The target was the phenylacetic acid degradation protein PaaD from Actinomycetota.

Target sequence: MTRTPEDVSAAMHARDDVAHVLGIEIGDVAVDEATVRMTVTKAMTNGLDVCHGGLIFTLADTAMAHASNSNDARSFSTTASIEWVQAATVGDELVATCRATARRGRNTVYDIEVRRGTDEVLIALLRGQTLTVGGAVAI

Starting nanobody, numbered sequentially: QLQLVESGGGLVQAGGSMRLSCAASGSIHLFNMGWHRQAPGKQRELVAAIYRSSTEYDDSVKGRFTISRDNTKNTVYLQMNSLKVEDTAVYYCARMFSKTSGKGDYWGQGTQVTVSS

The predicted pose of the binder on its target:
């Protein structure tokens, strides 16, 4: 029996210590789709007083992890590229939205947009690829 | 800080209709939205939610209430038809994110709906 996308996502999130440290919340999840959010805190800023680019990547990667495991078929990231379009500052609410755009065998390509929630300004674009390795998500 | 302001409440006879509006001070497009209600002596409960591609309704209002949104106006609506005395409550608009928790993170002040027999 395959769990629903929501049940898989909840199980993954419950054990995701990084997401909890960063305050990442999981929104809508469906087959090959996920939305997550994070509010930029002072602790997330780099030496230029903006949100660390790696944490923006982490938010987008979290959306991809939930989208790619939504079928309850264990999947891992294999490649990713990110374009940081605009800096985010303390207090910005960032929303990452992930959708699958192509599939070939066990490889799936995802597009993730990171936008500021208040005005929808584009913060970053990530394209990632995952490999489905089989077996149910082990949670 | 996002502000949510409800309007459209008031007194209505049972069997009647009423439309509530919720105006947001900023974009709500990337978020889920909901209407909750709190009847006298009861806990606040989710009545209707609008997600990216679906809507959900409490069983007590299915077929009678319709939630909708206009993202260009940053406004959410609740159309309430065939109203019953049991629908009497303060109705709150909320911005939501997590589908499974059903919890709001920004709330309006509420608008009273009173259904008379």
């Amino acid at each position: 029996m395959t769990r629903t996308p929501e049940d898989v996502s909840a199980a993954m999130h419950a054990r995701d210590d990084v997401a909890h440290v960063l305050g990442i919340e999981i929104g809508d999840v469906a087959v090959d789709e996920a939305t997550v959010r994070m509010t930029v805190t002072k602790a997330m800023t780099n030496g230029l007083d903006v949100c660390h680019g790696g944490l923006i990547f982490t938010l987008a990667d979290t959306a991809m992890a939930h989208a790619s495991n939504s079928n309850d078929a264990r999947s891992f990231s294999t490649t990713a590229s990110i374009e940081w379009v605009q800096a985010a500052t303390v207090g910005d609410e960032l929303v990452a939205t992930c959708r699958a755009t192509a599939r070939r065998g066990r490889n799936t390509v995802y597009d993730i947009e990171v936008r500021r929630g208040t005005d929808e300004v584009l913060i970053a674009l990530l394209r990632g690829q995952t490999l489905t390795v089989g077996g149910a998500v082990a949670i | 800080q996002l502000q949510l302001v409800e309007s459209g409440g008031g007194l209505v006879q049972a069997g009647g209709s009423m439309r509530l509006s919720c105006a947001a001070s900023g974009s709500i497009h990337l978020f889920n939205m909901g209407w909750h209600r709190q009847a006298p002596g009861k806990q606040r409960e989710l009545v209707a939610a609008i997600y990216r591609s679906s809507t959900e309704y409490d069983d007590s209002v299915k077929g009678r209430f319709t939630i909708s949104r206009d993202n260009t106006k940053n406004t959410v609506y609740l159309q309430m038809n065939s109203l019953k005395v049991e629908d009497t409550a303060v109705y709150y608009c909320a911005r939501m994110f997590s589908k499974t928790s059903g919890k709001g993170d920004y709330w309006g002040q509420g608008t009273q709906v009173t259904v008379s027999s």

All structures and effects on binding were computed, not determined by experiment.

The first mutant combined Gly26Arg in the binder's CDR1 loop with Phe97Trp in CDR3. Gly26 had grazed target Thr118, while Phe97 lay across target strand residues Glu25 to Gly27 and Thr35 to Arg37. Against the starting sequence, the predicted advantage went to the mutant. Arg26 rested against Thr118, and Trp97 lost Glu25 but reached target Val95 and hydrogen-bonded to the backbone of target Ile26, which a phenylalanine ring cannot do. Binder residues 98 to 100 also gained contacts, although binder Arg52 lost a hydrogen bond to target Asp28. Either replacement could have been responsible, and both were carried forward as the parent sequence.

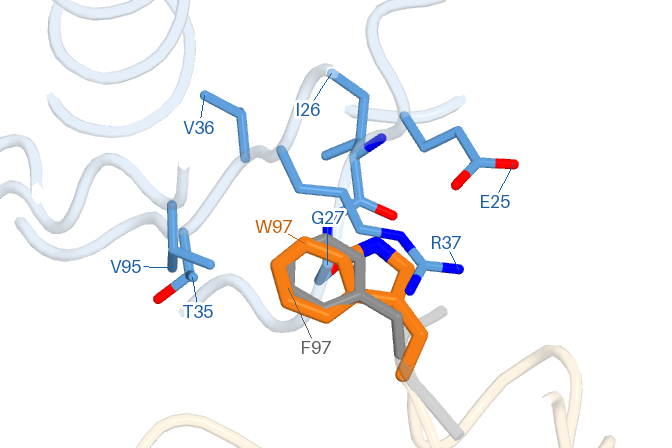
Phe97Trp near target Ile26, Arg37 and Val95, with the old side chain gray, the new one orange and target residues blue. Each close-up shows one of several predicted models, with close polar atoms joined by dashes; the text counts only contacts that most of the models share.

Leu30Phe altered a CDR1 leucine that lay against target Val95 and Glu120. Its effect was to reduce predicted binding sharply. No reliable pose emerged, perhaps because a rigid ring fitted this site poorly.

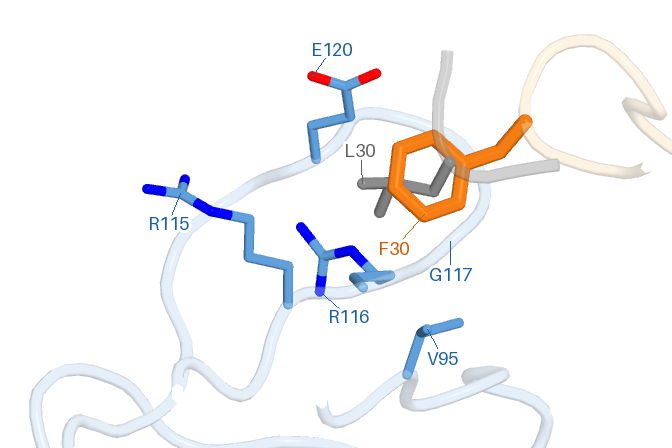
Leu30Phe beside target Val95, Arg115 and Glu120.

Asn32Arg in CDR1 and Ser98Ala in CDR3 were made together. Asn32 had hydrogen-bonded to target Asp28, and Ser98 had touched target Gly27. The outcome for computed binding was a steep decline. Arg32 formed a salt bridge with Asp28 and Ala98 still met Gly27, so the contacts did not explain the loss.

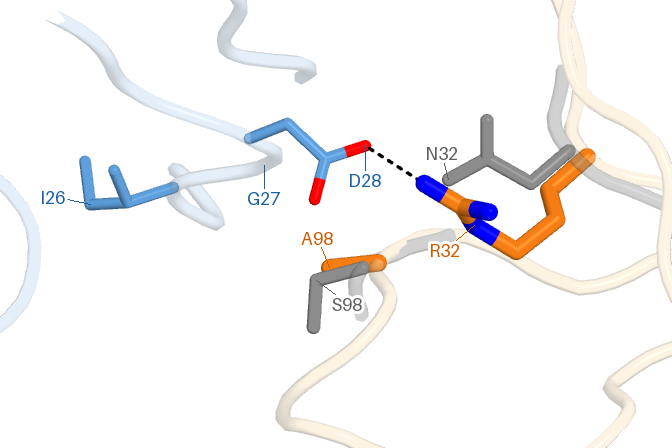
Asn32Arg and Ser98Ala with target Ile26, Gly27 and Asp28.

Phe31Trp and Ser98Tyr enlarged a CDR1 ring lying on target Glu93, Val95 and Gly117, and the serine beside target Gly27. The prediction strongly favored the parent sequence. The mutant could not be placed with confidence, suggesting too much bulk at one or both sites.

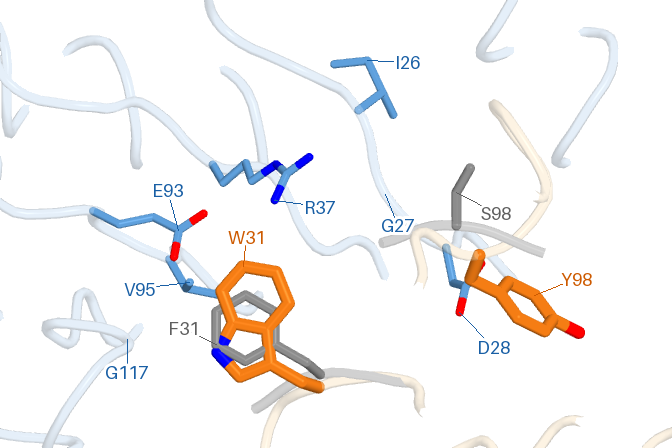
Phe31Trp and Ser98Tyr laid onto the parent's pose, near target Gly27, Glu93, Val95 and Gly117.

Phe31Glu replaced the same ring, while Asn32Gln lengthened the amide bonded to target Asp28. Together they greatly weakened modelled binding, and the pose became uncertain. A carboxylate would probably suit neither nonpolar Val95 nor acidic Glu93 on the target, although the glutamine may also have contributed.

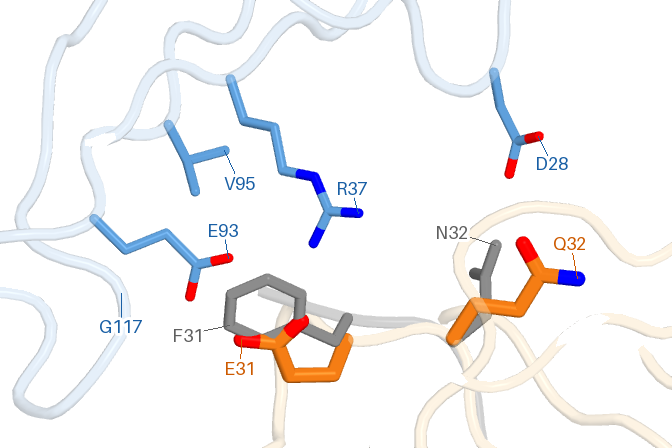
Phe31Glu and Asn32Gln laid onto the parent's pose, near target Asp28, Glu93 and Val95.

Arg26His changed the CDR1 residue resting against Thr118 in a target loop. The result was an improvement in predicted binding, and this mutant became the parent sequence. His26 touched the same threonine, leaving the gain unexplained by contacts. Possibly a shorter, less flexible side chain cost less to hold in place.

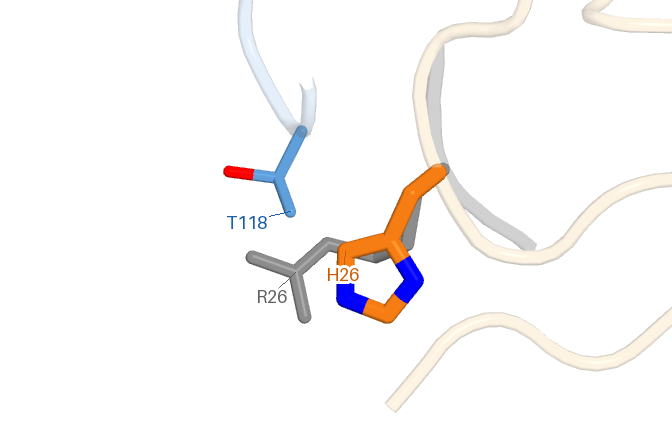
Arg26His beside target Thr118.

Ser27Glu replaced a CDR1 serine that shared a backbone hydrogen bond with target Thr118 and both touched and hydrogen-bonded to target Glu120. In computed binding, the parent sequence held a large advantage. The mutant had no dependable pose, plausibly because a negative charge now faced Glu120 in place of a small hydrogen-bond donor.

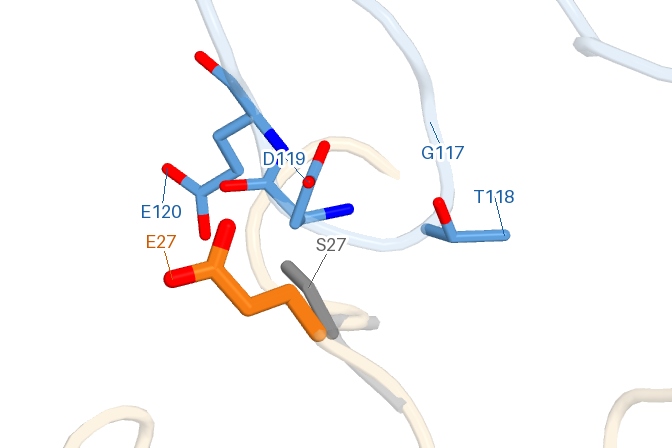
Ser27Glu laid onto the parent's pose, near target Thr118, Asp119 and Glu120.

His26Gln and Trp97Leu altered the contact with target Thr118 and the ring spanning the target's strands. The pair cut predicted binding severely. Gln26 only brushed Thr118, while Leu97 skimmed the strands and lacked the hydrogen bond to target Ile26. Lost packing was the likely cause, though the two effects could not be separated.

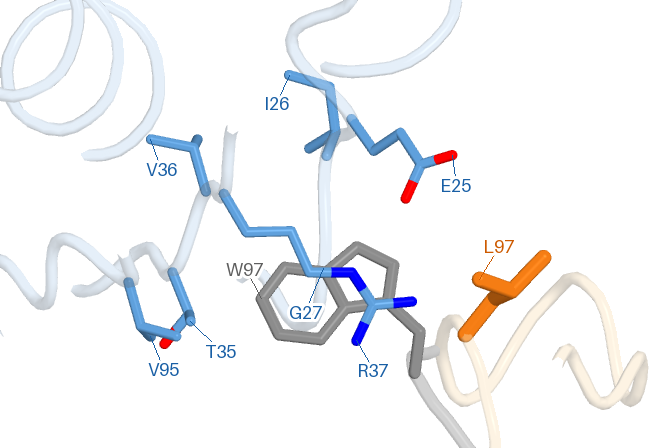
Trp97Leu over target Glu25 to Gly27 and Thr35 to Arg37.

Leu30Arg and Trp97Phe were introduced where leucine had met target Val95 and Glu120 and tryptophan had bonded to target Ile26. The modelled outcome was a decline in binding. Arg30 gained a salt bridge with Glu120 and hydrogen bonds to target Thr97 and the Val95 backbone, but approached the like charge of target Arg115. Phe97 lost the Ile26 bond. Elsewhere in the binder, Ser27 lost its hydrogen bonds, His26 shifted to target Asp119, and Leu2 took over at target Thr118. The new interactions apparently did not repay these costs.

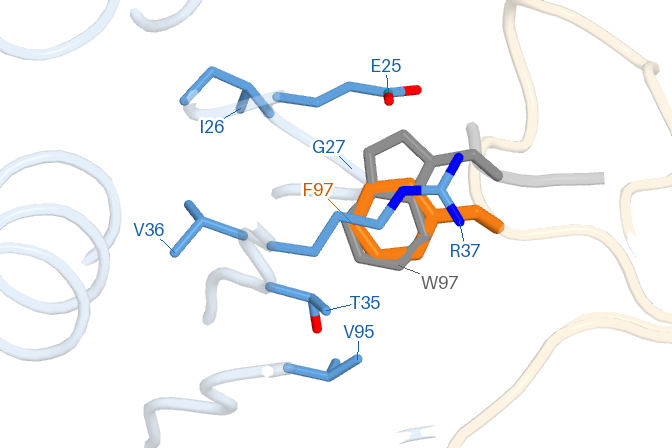
Trp97Phe near target Ile26, Arg37 and Val95.

His26Leu was paired with Arg95Lys in CDR3. The histidine had touched target Thr118, and the arginine had formed a salt bridge with target Glu93 close to target Arg37. Compared with the parent sequence, the mutant was predicted to bind far less well. Its placement was unresolved, and neither replacement could be singled out.

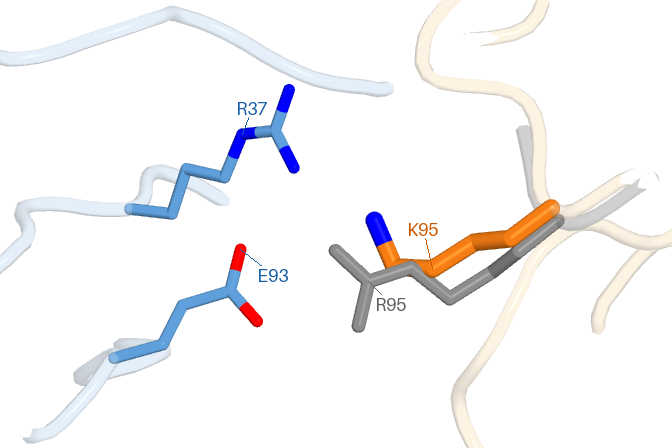
Arg95Lys laid onto the parent's pose, with target Arg37 and Glu93.

Leu30Phe was next combined with Asp105Thr, changing the leucine beside target Val95 and a CDR3 aspartate paired with target Arg37. The effect was a large drop in expected binding, with no trustworthy pose. Threonine could not supply the salt bridge, but Leu30Phe had already been damaging alone, so the cost of losing the aspartate remained unknown.

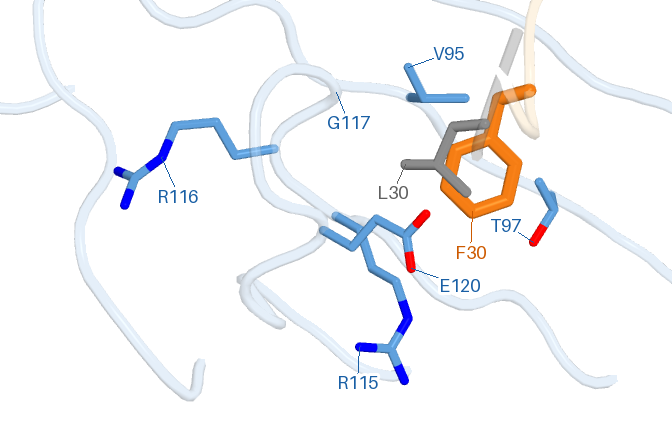
Leu30Phe among target Val95, Thr97, Arg115 and Glu120.

Arg95Lys was then made alone, at the binder's salt bridge to target Glu93. The outcome was a steep fall in predicted binding. Lys95 kept that bridge and remained near target Arg37, so the contacts offered no explanation. Arginine's reach or its broad guanidinium group may have mattered beyond charge.

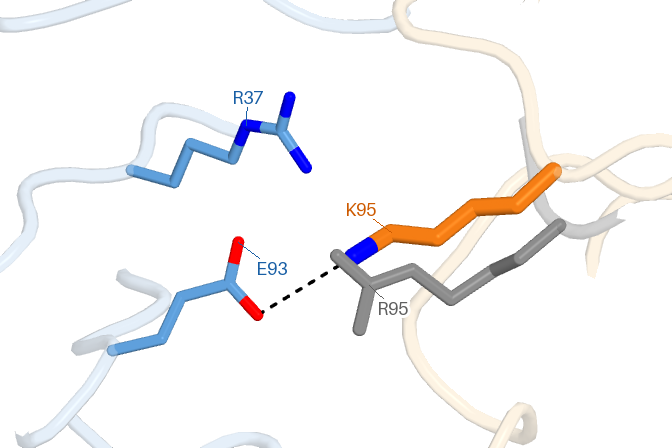
Arg95Lys with target Arg37 and Glu93.

Arg95Asn exchanged the same partner of target Glu93 for a short, neutral amide. The computed comparison went heavily to the parent sequence. No convincing pose was found, consistent with a need for both the length and the charge of arginine.

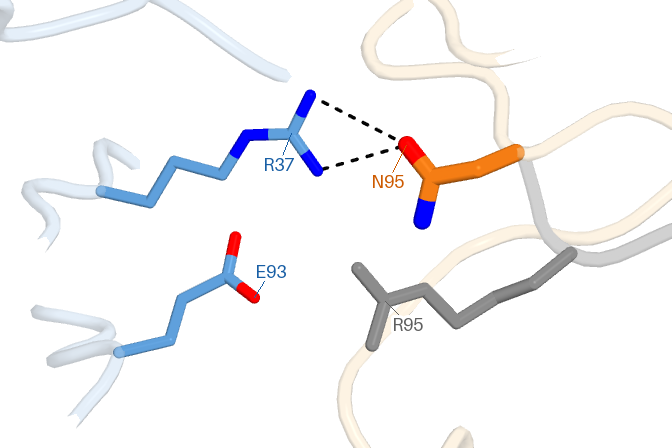
Arg95Asn with target Arg37 and Glu93.

His26Thr replaced the ring lying against target Thr118. It left predicted binding about as it was, and the parent sequence kept His26. Thr26 maintained the contact, suggesting that a compact side chain sufficed without a ring.

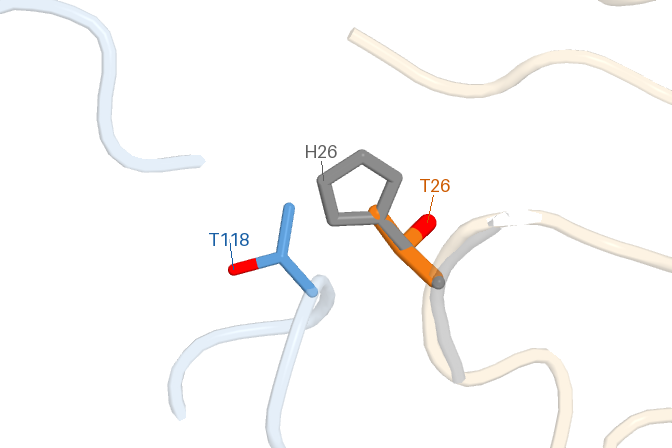
His26Thr beside target Thr118.

Ser27Leu and Ser98Tyr enlarged the serines at target Glu120 and Gly27, respectively. The result was a major decline in modelled binding. Leu27 kept the backbone bond to target Thr118 and touched target Asp119 and Glu120, but lost the hydrogen bond to the latter. Tyr98 bonded to target Glu25, while binder Lys99 lost its bond to target Asp28 and binder Thr100 left target Glu6. Either the missing hydroxyl at position 27 or a displaced CDR3 could have been responsible.

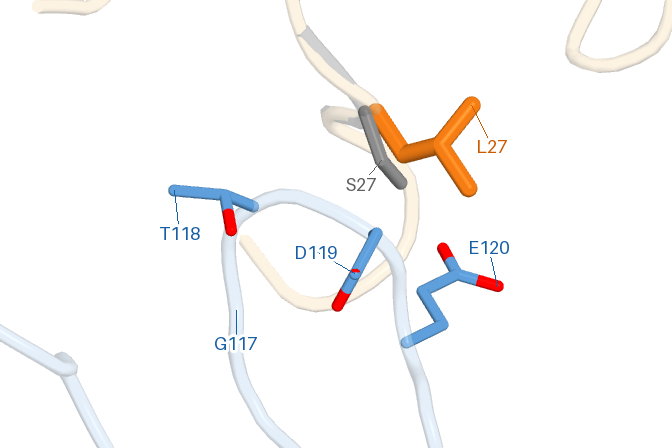
Ser27Leu near target Thr118, Asp119 and Glu120.

His29Tyr and Trp97Glu changed a CDR1 histidine hydrogen-bonded to target Glu120 and the tryptophan covering the target's strands. The predicted advantage lay with the parent sequence by a wide margin. Tyr29 touched Glu120 without bonding to it. Glu97 made a hydrogen bond involving backbone with target Arg37 but lost the ring's packing, and binder Asp105 lost its salt bridge. Uncovering the strands was probably costly, though both replacements may have contributed.

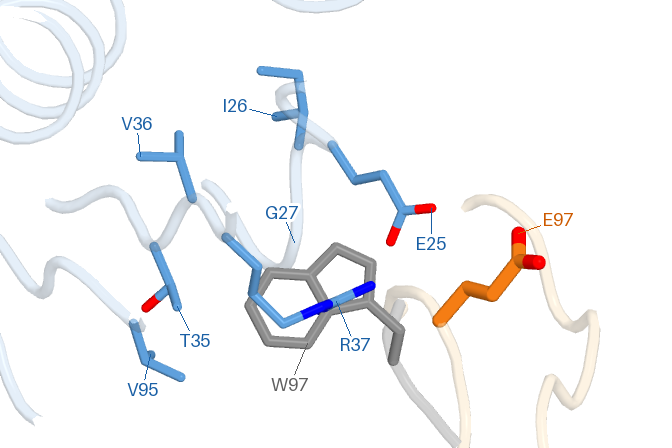
Trp97Glu near target Ile26, Thr35, Arg37 and Val95.

The best design overall carried Gly26His and Phe97Trp relative to the start. It had a confidently modelled interface and was predicted to bind better than the starting nanobody.

Final sequence: QLQLVESGGGLVQAGGSMRLSCAASHSIHLFNMGWHRQAPGKQRELVAAIYRSSTEYDDSVKGRFTISRDNTKNTVYLQMNSLKVEDTAVYYCARMWSKTSGKGDYWGQGTQVTVSS

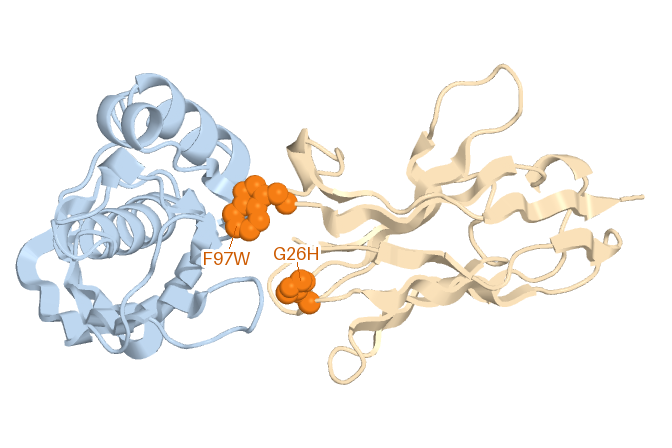
The final complex, with the target pale blue, the binder pale orange and side chains that differ from the start as orange spheres.

The predictions favored a binder that covered the target's strands with CDR3 and held the target loop from Gly117 to Glu120 with CDR1. In CDR3, this meant tryptophan at 97, offering broad packing and a hydrogen bond to target Ile26, and specifically arginine at 95, opposite target Glu93. A small Ser98 was retained beside target Gly27, as was Asp105 opposite target Arg37. In CDR1, the preferred design had histidine at 26 against target Thr118, with threonine about as good, and the polar Ser27 and His29 bonded to target Glu120. Nonpolar Leu30 and Phe31 covered target Val95, and Asn32 met target Asp28.

The predictions disfavored glutamate at binder position 27, phenylalanine at 30, and lysine or asparagine at 95. Mutants that removed the ring at 97 or altered 29, 31, 32, 98 or 105 also fared poorly, although these replacements were tested only in pairs. A new salt bridge or hydrogen bond was no assurance of better predicted binding.